Researcher: Which surface does this nanobody cover?

Modeller: A face of strands and adjoining loops, with both hydrophobic and charged side chains, on the C2 domain of Caenorhabditis elegans 1-phosphatidylinositol 4,5-bisphosphate phosphodiesterase epsilon-1. All structures and binding effects here come from a prediction model, not from laboratory measurement.

Researcher: The target is: LLYNKFLPLSKDIAGHSALLLNLTIISGQHVYPNTHYASLYVEIEVIGIHNDCVREKSKVVQRNSVNPIWNHTTQLRIACVDLAFLRIAVCDSGQNGRVVAHRVVPVKCIRPGFRHLPLRTPTNLPI

The starting nanobody, numbered sequentially rather than by an antibody scheme, is: DVQLQASGGGSVQAGGSLRLSCVASQNISIFYAMGWYRQVPGSQRERVALIINGKTDYAGSVEGRFTISRDNAKNSIYLQMNNLKPEDSAVYYCRALGEWDYWGQGTQVTVSS

Structure prediction before any mutation:
Amino acid sequence: LLYNKFLPLSKDIAGHSALLLNLTIISGQHVYPNTHYASLYVEIEVIGIHNDCVREKSKVVQRNSVNPIWNHTTQLRIACVDLAFLRIAVCDSGQNGRVVAHRVVPVKCIRPGFRHLPLRTPTNLPI
Amino acid sequence: DVQLQASGGGSVQAGGSLRLSCVASQNISIFYAMGWYRQVPGSQRERVALIINGKTDYAGSVEGRFTISRDNAKNSIYLQMNNLKPEDSAVYYCRALGEWDYWGQGTQVTVSS
């Protein structure tokens, strides 16, 4: 059984299985409780089919963990939207990139415009 | 507070087989994706195999040799690794992706020539 839906490189299926996402990570607010001067960056990851996987890092904002402004713009070409997930993580550059807060969302659920993305601290126990 | 426990690693000669297991502390039906990654010291962690919404995807270097599967009743995913090569030696980590990103502790696979 052959489906064109499973050929993510097809340009004939714009809007049905492929997406060009222009994403700007503008700023954070209260992203690192009890710390005011951590140097933070944002990591953006697409998880999906092999060809859609990417990882990018923003610039590091030095010594401001209260309201850092990254203004990081990226263009993400996603060939198979139905299988794609966007992970956004705030990382502490001074702690070897330790993730301070993150969120994962399905790409198909992203809507255009300005969005506030609630993040959560990791709650997992170390293994 | 999801925990992932990976096991099944070990030493094997080239051409051999191993089966890795990853057991989750919660029902795995809640995850968007689950899969396996591997890392050799000094290198970045690389994706090996992933299950997303019932679909499987493999790295080109392992396609045809590795098979990922899941068993919802046992809250587990597996990686069947056949025809192993020395370049497959690495620490293998399982990953579960839901609203949050979870990783297991890893299990060592060593393939001797």

Each candidate is compared with the reference, the best design so far. What's D57Y likely to do to binding?

Modeller: Likely diminish it. The binder's D57, in CDR2, rests against target H50. With tyrosine there is no reliable pose to inspect, so a poor fit for the bulky ring is only a guess.

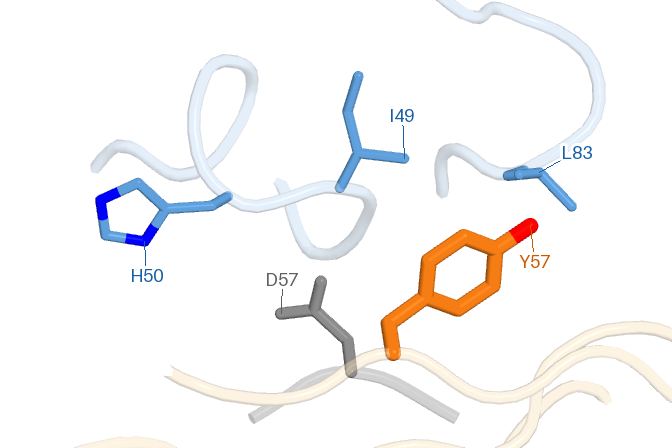
D57Y near target I49, H50 and L83, with the old side chain gray, the new one orange and target residues blue. These views use one predicted model apiece and draw its polar contacts as dashes; the discussion ignores those that don't recur across predictions.

Researcher: How does binding shift, if at all, with L50N?

Modeller: It isn't predicted to shift appreciably. Either side chain at this CDR2 position only grazes target I47 and G48. The binder does move, and its R47 and E99 trade hydrogen bonds to target G48 and V104 for ones to H50 and H102, perhaps an even exchange.

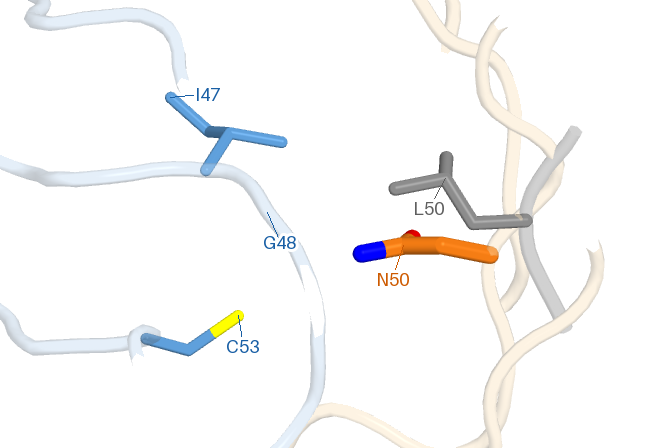
L50N beside target I47, G48 and C53.

Researcher: Is L97F a gain, a loss or neutral?

Modeller: A large predicted loss. In CDR3, leucine sits against the target's hydrophobic I47, F85 and V104. Phenylalanine is hydrophobic too, yet yields no dependable pose, suggesting that its rigid ring doesn't fit.

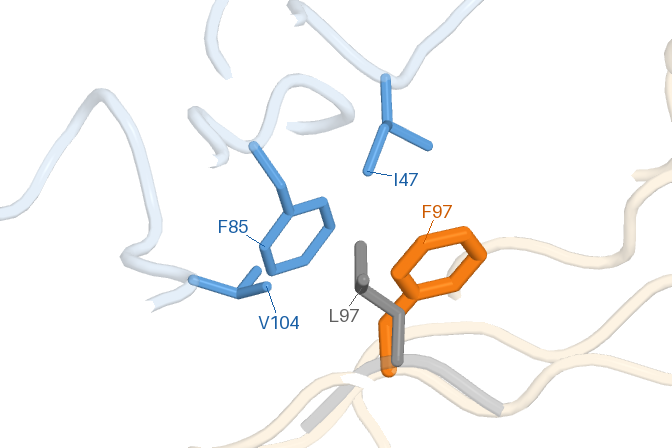
L97F with target I47, F85 and V104.

Researcher: Is K55Y an improvement over the reference?

Modeller: Yes, a predicted improvement, and it becomes the reference. Lysine at this CDR2 position contacts only target L83. Tyrosine keeps that, adds I49 and hydrogen-bonds to the H50 backbone, so a ring with a polar tip seems well suited. Nearby, binder L50 settles against target I47, while binder N53 leaves L83.

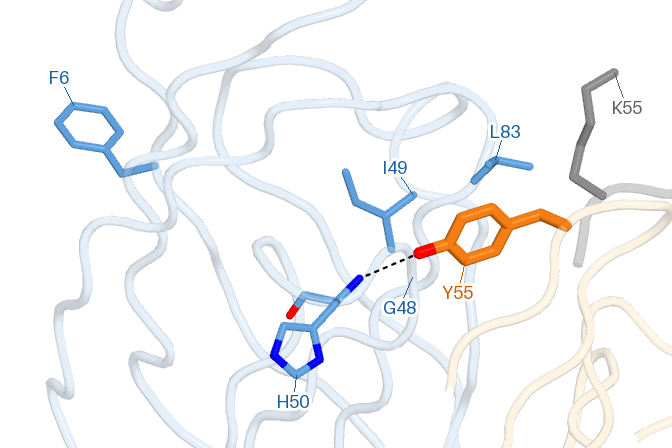
K55Y among target F6, G48, I49, H50 and L83.

Researcher: How would N53R change engagement with the target?

Modeller: It strengthens predicted engagement and is carried forward with K55Y. In the reference, this CDR2 asparagine no longer holds a consistent contact. Arginine hydrogen-bonds to the backbone of target D82, as asparagine did at the start, plausibly helped by its longer reach.

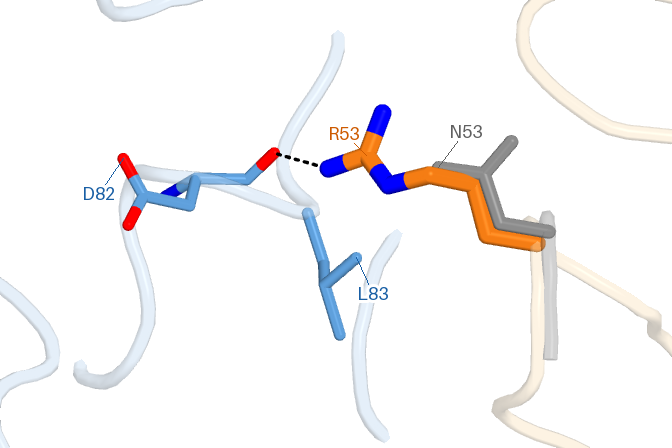
N53R beside target D82 and L83.

Researcher: What's D101P likely to do?

Modeller: Likely weaken binding. This CDR3 aspartate forms a salt bridge with target R87 and a hydrogen bond from its backbone to H102. Proline has neither a charge nor a backbone NH. It lies against H102 and V104 but loses both polar links, which probably explains the drop.

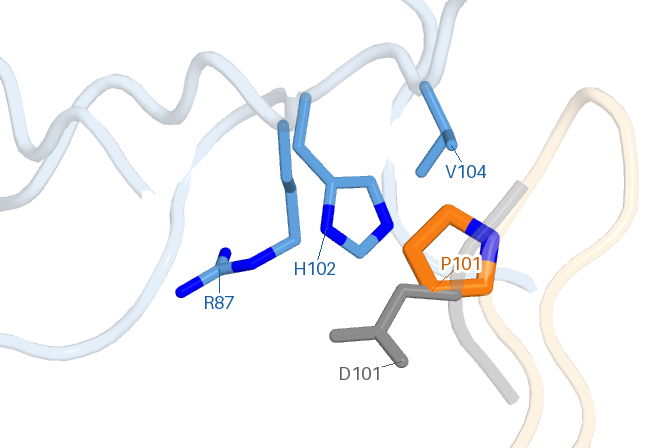
D101P with target R87, H102 and V104.

Researcher: Does binding shift with Y102F?

Modeller: Not appreciably, in the prediction. The binder's CDR3 tyrosine just brushes target N124. Phenylalanine makes fuller contact there without evident benefit, and the hydroxyl appears dispensable. The reference keeps tyrosine.

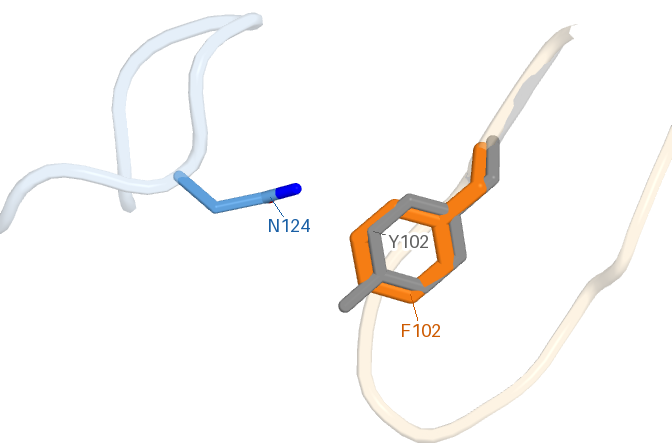
Y102F next to target N124.

Researcher: How would you label D101E?

Modeller: Neutral, as modelled, so aspartate stays. Glutamate preserves the salt bridge to target R87 and the backbone bond to H102, though it approaches the like-charged E45, and binder L97 loses touch with target V104. Together with proline, this suggests that keeping those polar links matters more than side-chain length.

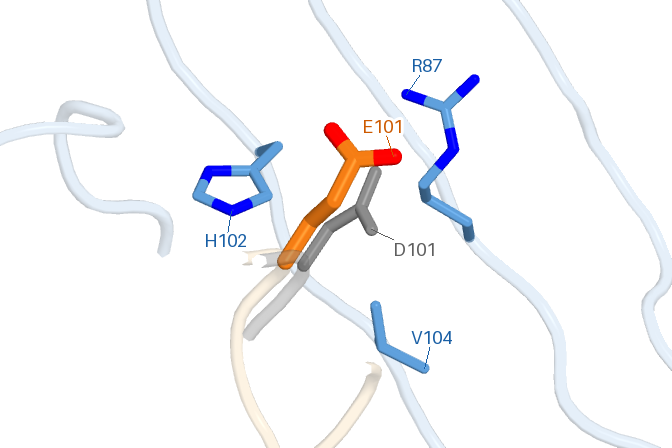
D101E with target R87, H102 and V104.

Researcher: Does R53V improve on the reference?

Modeller: No, it's a predicted step backward. Valine cannot make arginine's hydrogen bond to the target's D82 backbone and only skims L83. Other contacts rearrange, with binder D57 losing its hydrogen bond to target H50. A long hydrogen-bond donor seems the better match here.

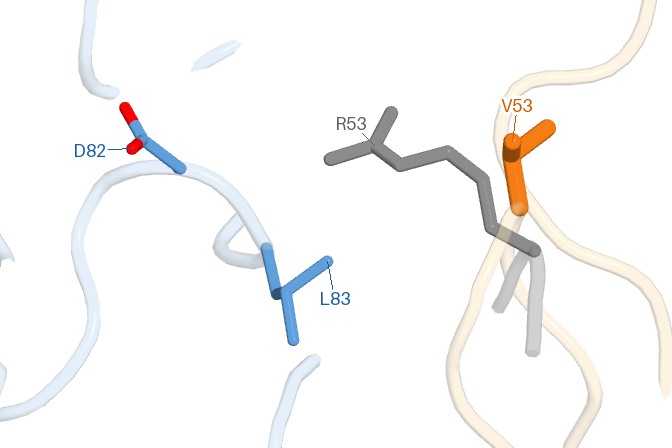
R53V beside target D82 and L83.

Researcher: How would L97R change engagement?

Modeller: It's expected to weaken it. Leucine contacts target I47 and V104. Arginine keeps I47 and gains a salt bridge with E45, but gives up V104 and sits near the positive R87. The pose also moves, separating binder Y32 from target P106. Both larger replacements fare worse, so this site probably prefers a compact hydrophobic residue.

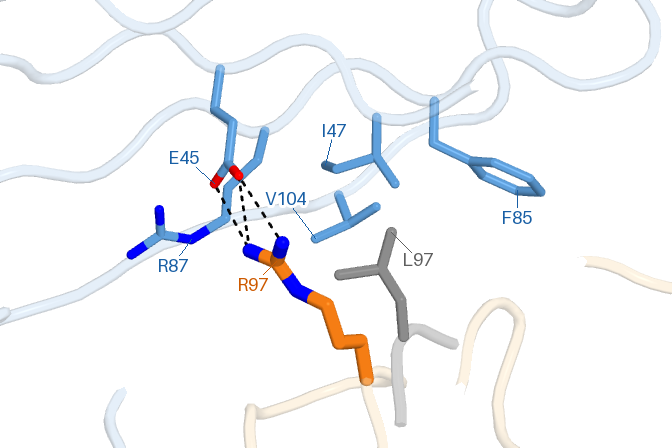
L97R among target E45, I47, F85, R87 and V104.

Researcher: What's the likely effect of Y55E?

Modeller: Likely much weaker binding. Glutamate retains only target L83, losing tyrosine's contact with I49 and its bond to the H50 backbone. Binder D57 also loses its hydrogen bond to H50. Like the original lysine, a flexible charged chain seems a poor substitute for the ring.

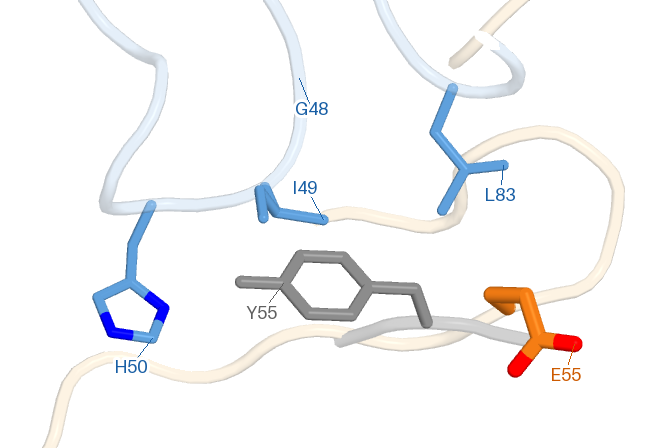
Y55E with target G48, I49, H50 and L83.

Researcher: Which way does binding shift with Y58F, if at all?

Modeller: Neither way, by prediction, and tyrosine stays. This CDR2 residue has only a glancing contact with target H50, and phenylalanine has no persistent one, so there is apparently little to lose.

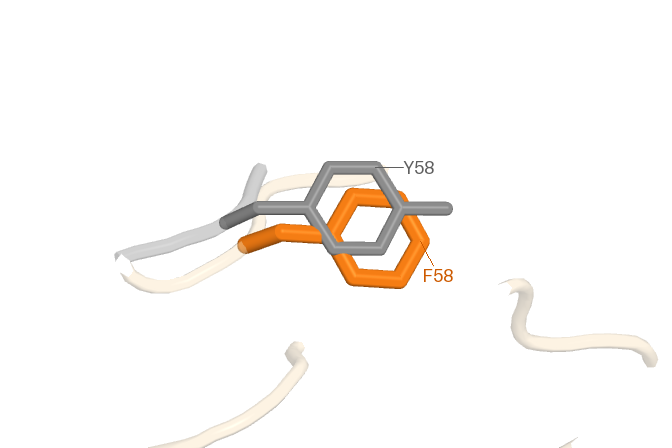
Y58F, with no target residue close enough to be drawn.

Researcher: Gain, loss or neutral for W100I?

Modeller: A predicted gain, and it joins K55Y/N53R in the reference. At this CDR3 position, tryptophan and isoleucine both lie against target H102, R120 and N124, so the contacts don't explain the difference. The smaller side chain may simply fit more comfortably.

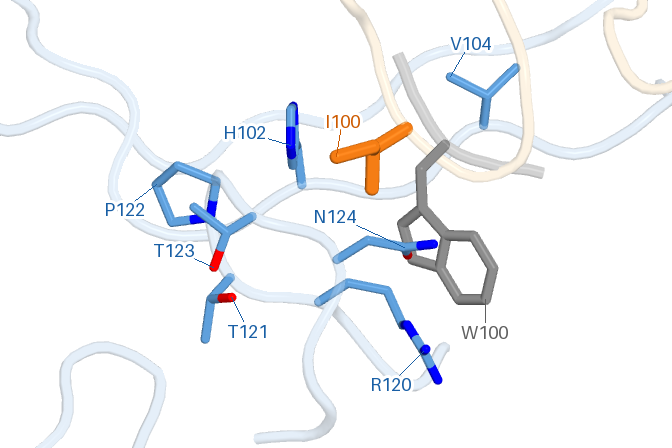
W100I with target H102, V104 and the loop from R120 to N124.

Researcher: Is I30R an improvement?

Modeller: No, it's predicted to be on par and isn't kept. Neither side chain at this CDR1 position makes lasting contact with the target, so the added charge has no evident partner.

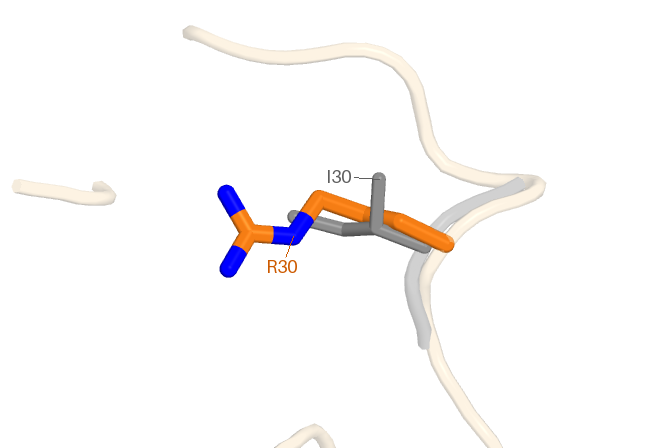
I30R, with no target residue near enough to be shown.

Researcher: What does G98A do to engagement?

Modeller: It leaves modelled engagement about the same, so glycine stays. Both residues at this CDR3 position sit at the fringe of target V104. Binder D101 gains a hydrogen bond to target H102, but the extra methyl seems merely tolerated.

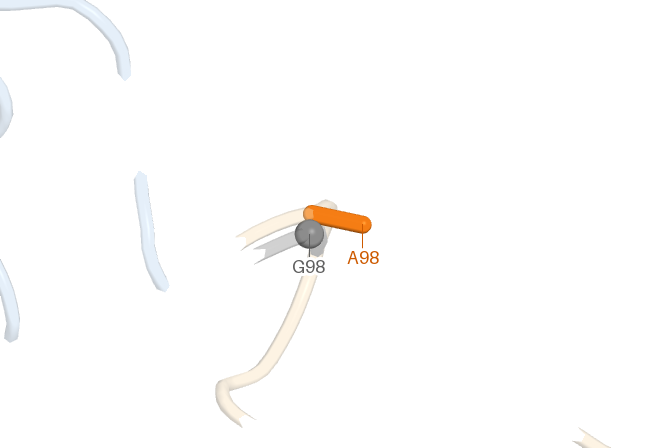
G98A, shown without target residues because none is close enough.

Researcher: What's I100S likely to do to binding?

Modeller: Likely diminish it. Serine stays against target H102 and N124 and even hydrogen-bonds to N124, but loses isoleucine's contact with R120. With tryptophan also behind isoleucine, a medium-sized nonpolar side chain appears to suit this spot.

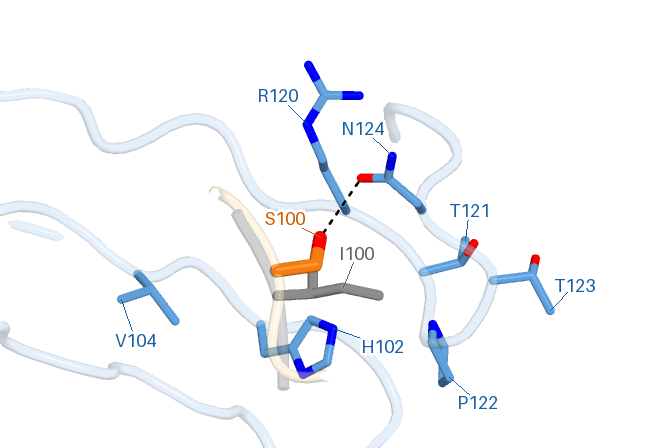
I100S with target H102, V104 and the loop from R120 to N124.

Researcher: Which design comes out best overall?

Modeller: The one carrying the mutations N53R/K55Y/W100I. It is predicted to bind far better than the start, with a confidently modelled interface.

Its sequence is: DVQLQASGGGSVQAGGSLRLSCVASQNISIFYAMGWYRQVPGSQRERVALIIRGYTDYAGSVEGRFTISRDNAKNSIYLQMNNLKPEDSAVYYCRALGEIDYWGQGTQVTVSS

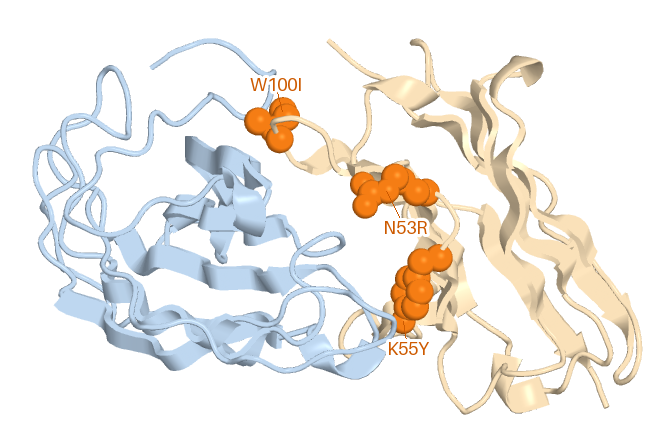
The final complex, with the target pale blue, the binder pale orange and the side chains that differ from the start as orange spheres.

Researcher: So what does this target want from a binder?

Modeller: The predictions favor hydrophobic cover of the central strands, bordered by specific polar links. Binder L97 supplies a compact aliphatic side chain for target I47 and V104, while binder Y32, never varied, covers F85, V104 and P106.

In CDR2, they favor tyrosine at 55 for target I49, L83 and the H50 backbone, a long donor such as arginine at 53 for the D82 backbone, and aspartate at 57 beside H50. In CDR3, they favor isoleucine at 100 against target H102, R120 and N124, and either acidic residue at 101 to pair with R87. Binder R95, which pairs with target E45, and E99, which bonds backbone to backbone with V104, are also untested.

They disfavor phenylalanine or arginine at 97, tyrosine at 57, charged chains at 55, valine at 53, serine at 100 and proline at 101. The substitutions tried at binder positions 30, 50, 58, 98 and 102 make little predicted difference, and an added hydrogen bond or salt bridge does not necessarily pay when it costs existing contacts.